Binder side chains at a helical, methionine-rich site on an SCP2 domain protein

The most distinctive residue of this site is a methionine on the target, with a phenylalanine just before it and a glutamine just after. It belongs to an SCP2 sterol-binding domain-containing protein from Chloroflexota, and more of the starting binder's side chains gather on it than on any other target residue. Proteins of this family are known for holding sterols and other lipids. All structures and outcomes below are computed, not measured: each binding effect is read from a modelled complex and from how favourable its interface looks.

Target sequence: MPEFTSAAQALEALPALADPEKLAGLEASVLFDLSGEGGGQWTATIANSQLSIAEEAIAAPTMTLKMTAADFVAMVNGDLNAMAAFMQGRLKVEGDMSVAVRLQSLFG
Starting binder sequence: DEEEIIERLREEMGEAFERLQRRLPREVEDEEELEEALDAIFEAYRERAEEEIENEELREEFREFLEEREEVMREFFRELFRELLRR

Co-folded model of the target and the binder:
């Protein structure tokens, strides 16, 4: 599988990458609040073992992920360790950790 | 310099948590053992910060950095462990 070159590319691919089994029973909304070049706001909606994505923000997401777009791309490509990023202050996670756990398995 | 030491400690700590994650659930019997493993990591890096960071203000900043992240990391690992045991 080719590596992603932008945050938009990675997020737009997420519905096809999401294993329905890993999403079973989950109903959540995730705001990806990405800063810097190539950044923006995307909302992933998870329901019925499906994940959809839209380039927009919502007011009360179940969980919010904050980082630079460049770091996000590095993380989903396996070039930046998520635990290290969190401990370096490069990744901030707010909200429901059970959603964070399920999403972590989708990115590596 | 001390900024490089701090960056390295943060990176190494992240790698320690990643190693713990990779051992779950097989090498950890229950949530009590999980919490003990997490305690060990936080305690080890608090001790290293005391030994390796000479500037008192920077040491205090490192302690506060860890305190702000400790509960989030513990909650993440608790949820991860519960999810893995569901299978």
């Amino acid at each position: 599988m080719p590596e992603f070159t932008s945050a938009a590319q990675a997020l737009e691919a997420l519905p096809a990458l999401a294993d329905p089994e890993k999403l079973a029973g989950l109903e959540a909304s995730v705001l990806f609040d990405l800063s810097g070049e190539g950044g923006g706001q995307w909302t992933a909606t998870i329901a019925n073992s499906q994940l959809s994505i839209a380039e927009e923000a919502i007011a009360a997401p179940t969980m919010t992920l904050k980082m630079t777009a460049a770091d996000f791309v590095a993380m989903v490509n396996g070039d930046l360790n998520a635990m290290a990023a969190f401990m370096q202050g490069r990744l901030k996670v707010e909200g429901d950790m059970s959603v964070a756990v399920r999403l972590q398995s989708l990115f590596g | 310099d001390e900024e490089e030491i701090i960056e390295r400690l943060r990176e190494e700590m992240g790698e320690a948590f990643e190693r713990l994650q990779r051992r779950l659930p097989r090498e950890v019997e229950d949530e009590e053992e999980l919490e003990e493993a997490l305690d060990a990591i936080f305690e080890a890096y608090r001790e290293r910060a005391e030994e390796e960071i000479e500037n008192e203000e920077l040491r205090e900043e490192f302690r506060e950095f860890l305190e702000e992240r400790e509960e989030v990391m513990r909650e993440f690992f608790r949820e991860l462990f519960r999810e893995l045991l569901r299978r």

The methionine is the target's M87, flanked by F86 and Q88. Around it lie further greasy target residues, M83, M97, A100 and V101, with polar N81, S98 and Q104 and the positively charged R102 among them. The binder is a minibinder of 87 residues that meets this surface with its helices 1 and 3. In the starting model, binder residues M13, F17, F65, R69 and M73 rest on M87, F76 reaches M83, A100 and V101, and E83 forms a salt bridge with R102. Each variant below is compared with the running best, which at first is this starting design.

The first variant carries R10Q, E11L and E18S on helix 1 and R69K on helix 3, and its predicted binding to the target is stronger than that of the running best. Position 10 keeps its contact with the target's Q88 and adds M87, while L11, like E11 before it, makes only glancing contact. S18 still hydrogen-bonds to N81. K69 stays against F86 and M87 but gives up the hydrogen bond that R69 made to the backbone of F86. These contacts do not explain the gain, and the four changes cannot be separated. All four are carried forward.

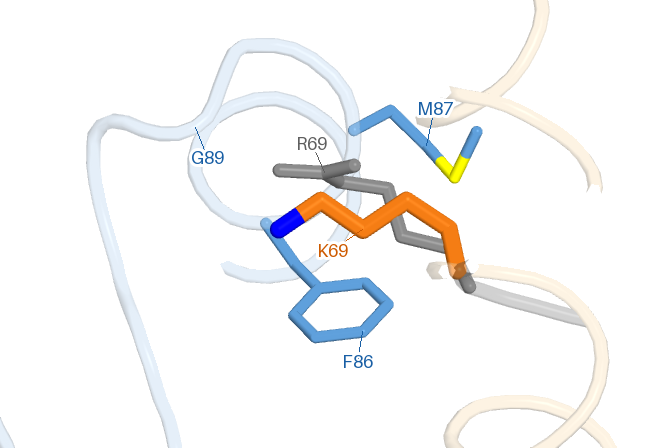
Close-up of R69K beside the target's F86, M87 and G89, with the old side chain in gray, the new one in orange and the target residues in blue. Dashes in these pictures mark polar contacts in a single prediction; some don't hold up in repeat predictions, and the text doesn't count them.

The next variant pairs Q10R with K69R, returning both positions to their starting residues, and the predictions place it level with the running best. R10 touches M87 and Q88 just as Q10 does. R69 recovers the hydrogen bond to the backbone of the target's F86 and still lies on F86 and M87. Lysine and arginine are both long and positively charged, which probably lets either serve here. The running best keeps Q10 and K69.

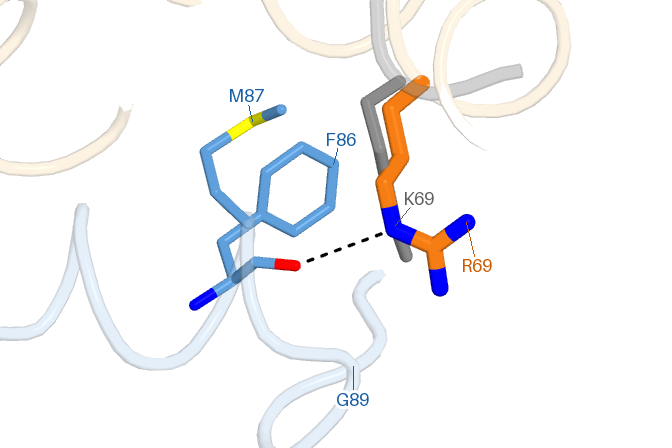
Close-up of K69R with the target's F86, M87 and G89.

The binder with Q10Y, F17T, M73L and F76W is, by prediction, a weaker hit than the running best. Y10 keeps the contacts of Q10, and W76 holds those of F76 with the target's M83, M97, A100 and V101 while adding Q104. F17, which rests on M83 and M87, becomes a threonine that only brushes M83, and L73 loses M83. Elsewhere, Q21 loses its hydrogen bond to Q104 and V72 its contact with M97. A likely contribution is the smaller, more polar threonine in place of a phenylalanine, though the four changes are not told apart. None is kept.

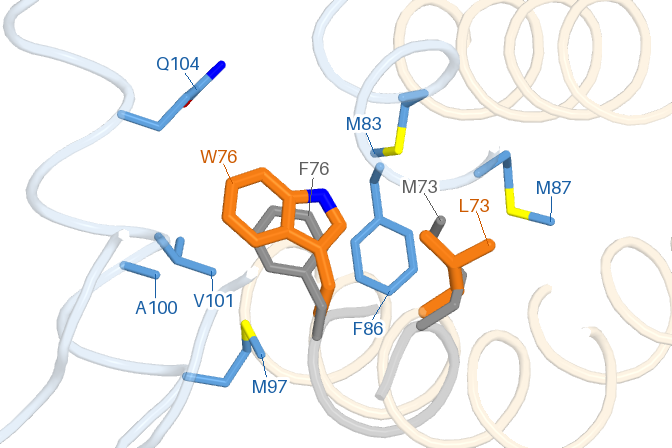
Close-up of F76W and M73L with the target's M83, F86, M87, M97, A100, V101 and Q104.

With M13A on helix 1 and E79A on helix 3, the binder's predicted affinity for the target increases relative to the running best. A13 still sits against the target's M87, despite being much smaller than methionine, and A79 still meets M97 and S98, as E79 does. One plausible factor is the removal of a negative charge from beside the greasy M97, but the two changes arrive together and neither can be credited alone. Both join the running best.

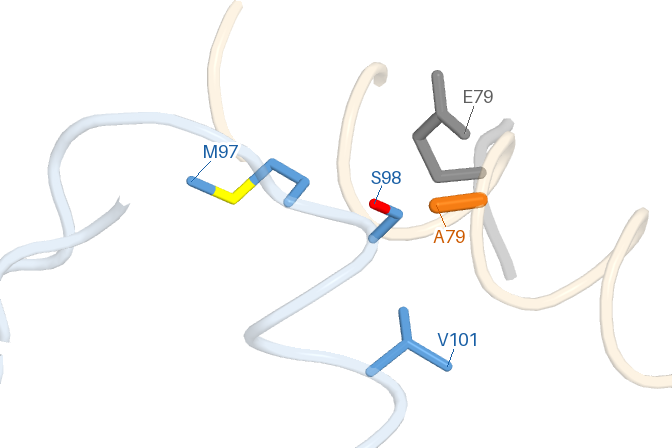
Close-up of E79A with the target's M97, S98 and V101.

In the variant with A13S and F76I, recognition of the target is predicted to be far poorer than in the running best. S13 now only skims the target's M87. F76 spans M83, M97, A100 and V101 on the target, whereas I76 holds on to M97 alone. Isoleucine lacks the aromatic ring of phenylalanine and probably cannot cover the same greasy surface, although the serine may also play a part. A13 and F76 stay.

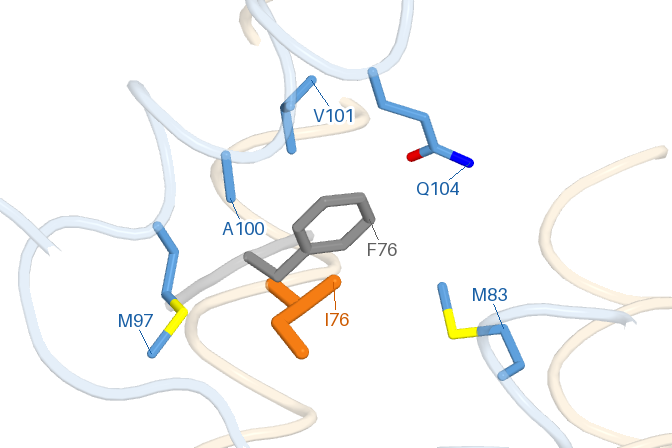
Close-up of F76I with the target's M83, M97, A100, V101 and Q104.

F17H and F77Y come next, both on side chains that touch the target's M83, and predicted binding is weaker than that of the running best. The contacts themselves survive: H17 still lies on M83 and M87, and Y77 still lies on M83. What changes is chemistry, since both replacements bring polar groups to a greasy patch, which may carry a cost that a contact list does not show. Which of the two matters more is unknown, and the running best retains both phenylalanines.

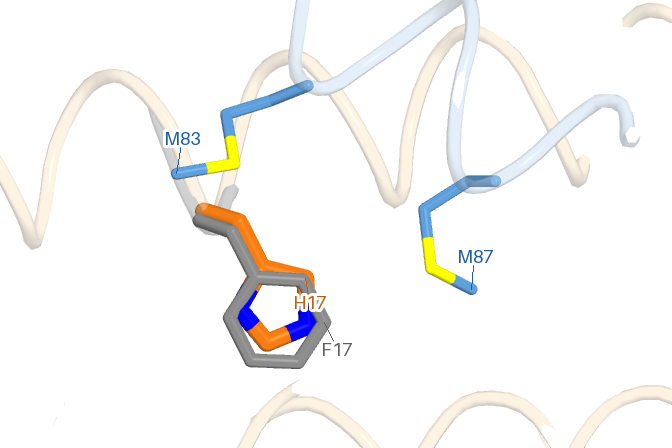
Close-up of F17H with the target's M83 and M87.

A single change, A79F on helix 3, is placed below the running best by the predictions. The small alanine touches the target's M97 and S98, and the phenylalanine touches the same two residues. The larger ring therefore brings no new partner, and its bulk is probably hard to accommodate here. Because nothing else differs, the predicted weakening belongs to this change. A79 remains.

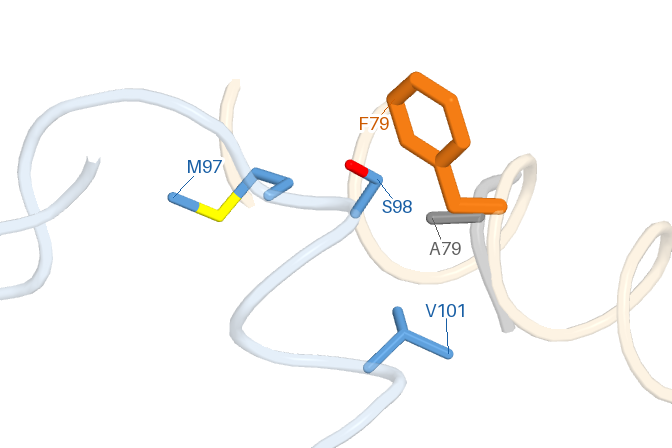
Close-up of A79F with the target's M97, S98 and V101.

The binder with V72Q, also a single change on helix 3, is a hit predicted to be comparable to the running best. V72 lies against the target's F86 and M97. Q72 keeps F86, loses M97 and makes a hydrogen bond to the backbone of V93. At neighbouring positions, E83 gains a salt bridge with R102 while A79 loses M97. The polar contact gained probably offsets the greasy contact lost. The running best is unchanged, with valine at 72.

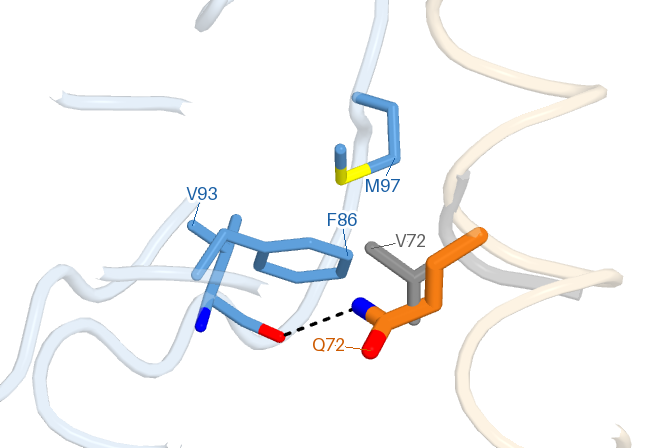
Close-up of V72Q with the target's F86, V93 and M97.

Following F65D, again a lone change on helix 3, predicted affinity for the target increases relative to the running best. F65 rests on the target's M87 and G89, while D65 barely reaches M87, so a greasy contact is given up. In the same model, K69 gains a hydrogen bond to the backbone of M87. That bond is the only gain the contacts show, and it may be part of the reason. The improvement can be assigned to this change, and D65 enters the running best.

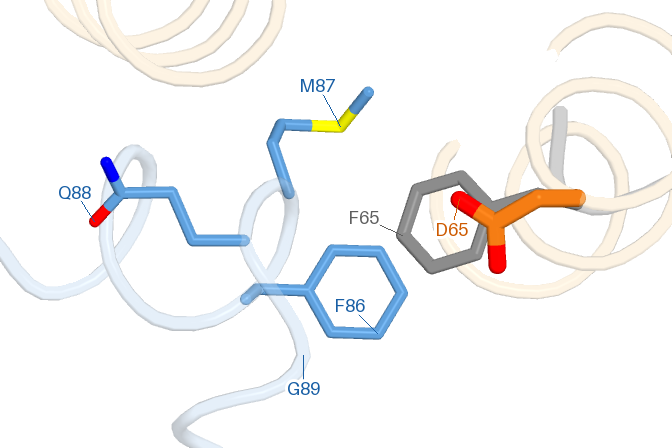
Close-up of F65D with the target's F86, M87, Q88 and G89.

In the variant with E7A, Q21E, K69Y and A79V, recognition of the target is predicted to be far poorer than in the running best. A7 skims Q88 as E7 does, and E21 hydrogen-bonds to Q104, which Q21 only grazes. Y69 stays on the target's F86 and M87 but hydrogen-bonds to the backbone of G89 instead of M87. V79 adds V101 to its contacts with M97 and S98. Nearby, F76 trades A100 for Q104, V72 loses M97 and E83 loses V101. These mixed shifts do not account for so large a drop, and no single change can be blamed. All four are dropped.

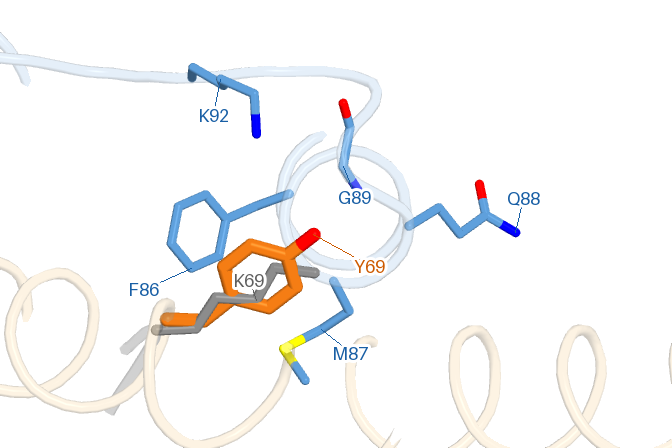
Close-up of K69Y with the target's F86, M87, Q88, G89 and K92.

L66M, E75M, L80Y and R86Q, all on helix 3, give a variant whose predicted binding is on par with that of the running best. M66 settles on the target's M87, which L66 only grazes. M75 still meets M97, and Y80 still meets V101. R86 sits near the target's R102, a pairing of like charges, and Q86 removes that charge without finding a lasting contact of its own. The main contacts at 75 and 80 persist, which fits the level result. The running best stays as it is.

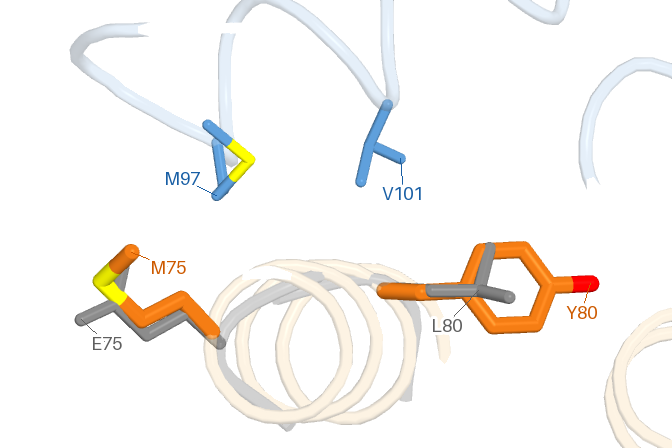
Close-up of E75M and L80Y with the target's M97 and V101.

The variant with Q10D and V72I is placed level with the running best by the predictions. D10 lies on the target's M87 and Q88 as Q10 does, and I72 keeps the contacts of V72 with F86 and M97. Y45 of helix 2 also comes to touch M87. Valine and isoleucine are similar greasy side chains, so one probably substitutes readily for the other. Neither change is carried forward.

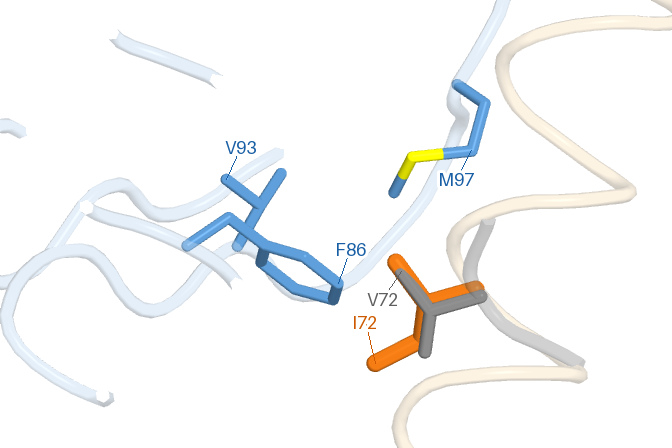
Close-up of V72I with the target's F86, V93 and M97.

The binder with F17I, F77A, A79R and L80S is predicted to be a far weaker hit than the running best. I17 keeps the target's M83 but loses M87, and A77 loses its hold on M83 altogether. R79 exchanges M97 for V101 and hydrogen-bonds to S98, and S80 exchanges V101 for a hydrogen bond to Q104. A13 also comes away from M87, while F76 gains Q104 and the backbone of E7 hydrogen-bonds to Q88. The new polar contacts probably do not repay the lost greasy ones, though the share of each change is unknown. The running best stands.

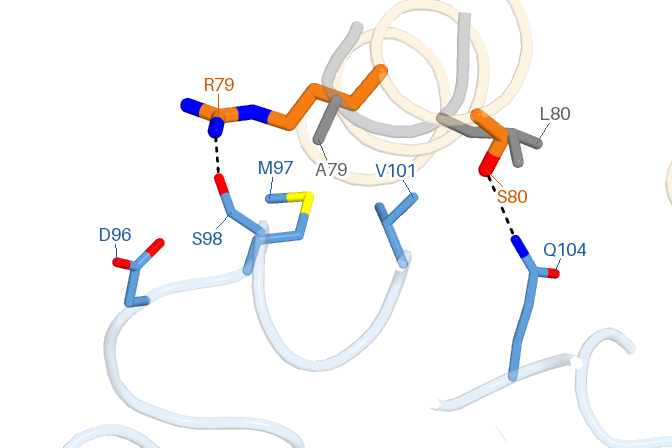
Close-up of A79R and L80S with the target's D96, M97, S98, V101 and Q104.

With E47R on helix 2, predicted affinity for the target is maintained relative to the running best. Neither the glutamate nor the arginine has a lasting contact with the target. Reversing a charge here probably matters little because the side chain lies away from the interface. E47 is retained.

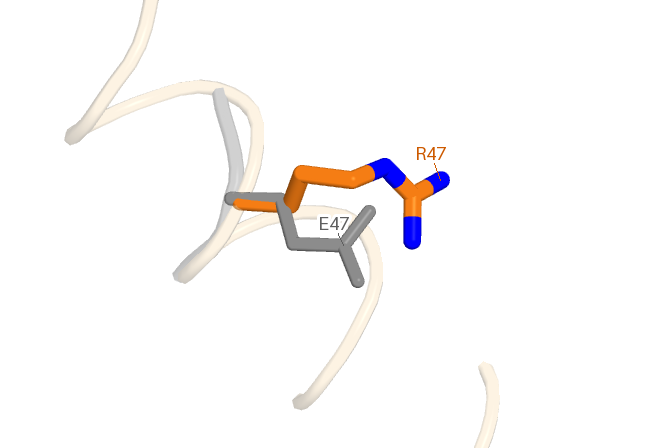
Close-up of E47R, with no target residue close enough to be drawn.

In the variant with F76I and R86Y, recognition of the target is predicted to be far poorer than in the running best. F76 covers the target's M83, A100 and V101, and I76 leaves all three, touching M97 instead. R86 lies near the like-charged R102, and Y86 makes no lasting contact. The loss of the aromatic ring at 76 is the likelier cause, since that is where the contacts are lost, but the tyrosine cannot be excluded. Both original residues stay.

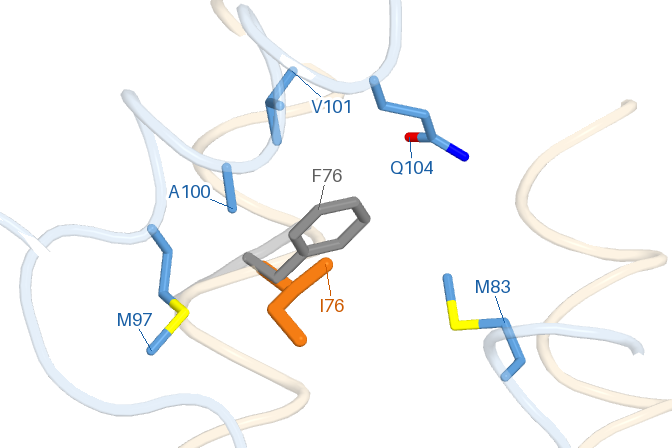
Close-up of F76I with the target's M83, M97, A100, V101 and Q104.

E7D, L66Y, V72I and F76L together give a variant whose predicted binding is weaker than that of the running best. D7 hydrogen-bonds to the target's Q88 through both its side chain and its backbone, Y66 lies on M87, and Q10 gains a hydrogen bond to the backbone of M87. Against this, I72 loses M97, and L76 keeps M83 and adds M97 but leaves A100 and V101. Leucine, also without an aromatic ring, is probably a poor stand-in for F76, though the four changes are not separated. The running best is kept.

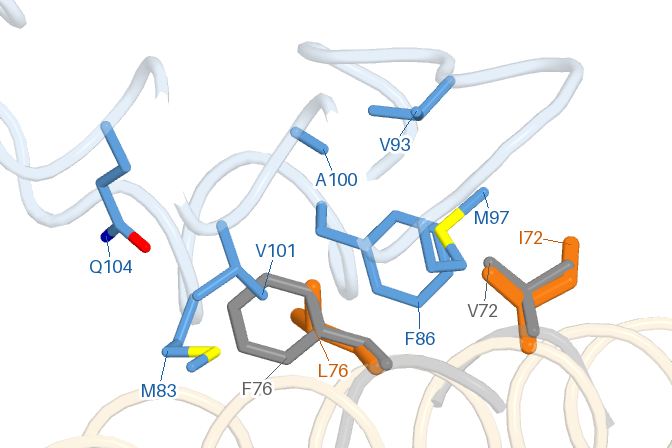
Close-up of F76L and V72I with the target's M83, F86, V93, M97, A100, V101 and Q104.

Y45M on helix 2 is a single change, and the predictions place it level with the running best. Neither side chain has a lasting contact with the target in this comparison. Q10 gains a hydrogen bond to the backbone of M87, with no predicted benefit overall. Distance from the interface is the likely reason for so little effect. Y45 remains.

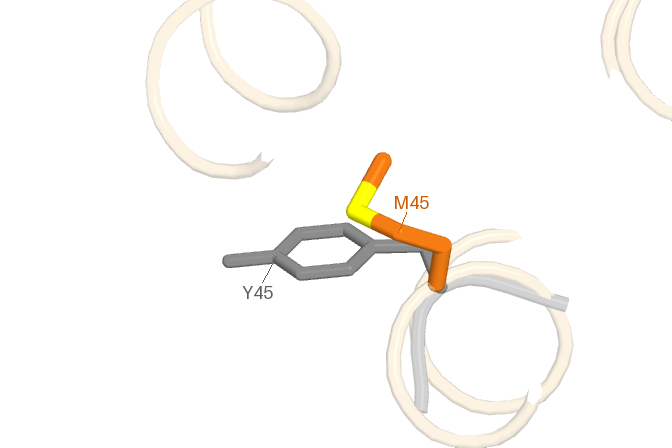
Close-up of Y45M, with no target residue close enough to be drawn.

The binder with Q10M and A79W is, by prediction, a weaker hit than the running best. M10 rests on the target's M87 and Q88, as Q10 does, and W79 meets M97 and S98, as A79 does. The contacts are the same on both sides of the comparison, so they do not explain the drop. The bulk of tryptophan in place of alanine is a reasonable suspect, but the methionine changes at the same time. Neither is adopted.

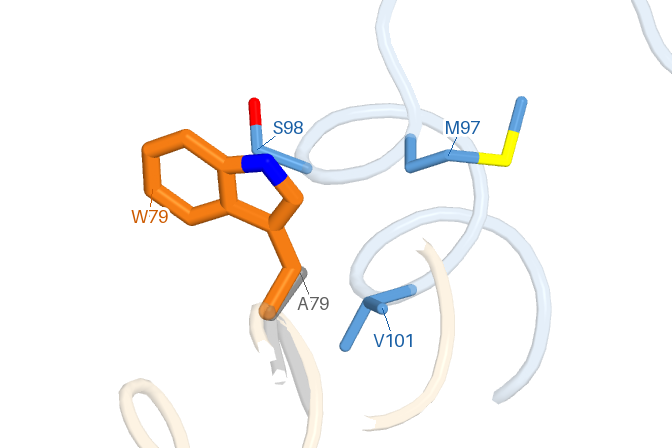
Close-up of A79W with the target's M97, S98 and V101.

With K69R and A79G, predicted affinity for the target decreases relative to the running best. R69 hydrogen-bonds to the backbone of both F86 and M87, one more than K69 manages, but also lies near the like-charged K92 of the target. G79 loses M97 and S98 and only brushes V101, while F76 gains Q104. Glycine has no side chain to offer, which probably contributes, although the arginine's share is not isolated. K69 and A79 are retained.

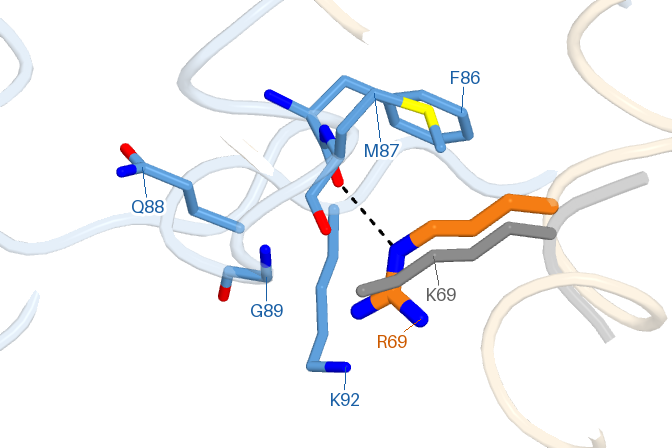
Close-up of K69R with the target's F86, M87, Q88, G89 and K92.

The best design overall is therefore the running best that F65D completes. It differs from the starting binder by R10Q, E11L, M13A, E18S, F65D, R69K and E79A, and its predicted binding is far stronger than the start's, in a complex modelled with confidence.

Final binder sequence: DEEEIIERLQLEAGEAFSRLQRRLPREVEDEEELEEALDAIFEAYRERAEEEIENEELREEFREDLEEKEEVMREFFRALFRELLRR

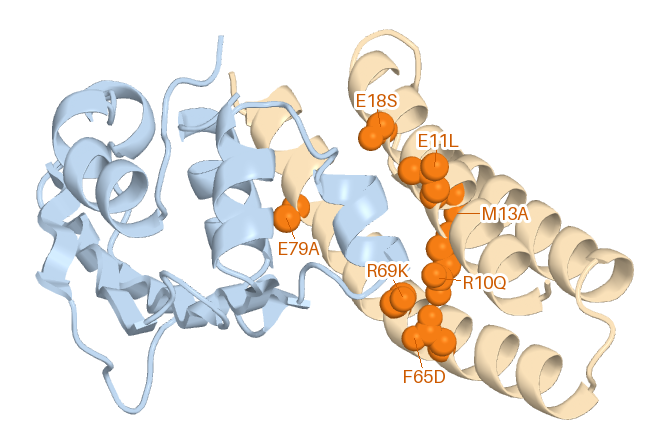
The whole final complex, with the target in pale blue, the binder in pale orange and the side chains that differ from the start as orange spheres.

The predictions favor a binder that covers the target's greasy surface, from M83 and M87 across to M97, A100 and V101, with well-matched nonpolar side chains, and that places polar groups around it. Position 76 carries the clearest demand. Phenylalanine is favored there; isoleucine accompanies a large predicted loss in both variants that contain it, and leucine and tryptophan also appear only in weaker ones, though always with other changes. Phenylalanine is likewise the safer choice at 17 and 77, where every replacement tried falls in a weaker variant, again never alone.

Position 79 favors alanine. Phenylalanine is predicted to be worse there on its own, and valine, arginine, tryptophan and glycine all occur in weaker combinations, so both added bulk and a missing side chain are best avoided. At 13, alanine is part of a predicted improvement, but its separate value is unproven. Position 65 favors aspartate over phenylalanine, the one improvement that rests on a single change, and a reminder that losing a greasy contact need not cost predicted binding.

Position 69 suits a long, positively charged residue that can reach the backbone near M87. Lysine is the retained choice, arginine is level in one pairing and weaker in another, and tyrosine appears only in a much weaker combination. Position 72 is more forgiving: valine and glutamine are predicted to be equivalent, and isoleucine is level in one of its two variants. Position 10 accepts glutamine, and arginine or aspartate in variants that hold level. E83, never varied, offers a salt bridge to the target's R102 and is sensibly kept. Changes at 45 and 47, away from the interface, are predicted to matter little. All of this remains guidance from models, and whether any of these designs binds is still to be tested.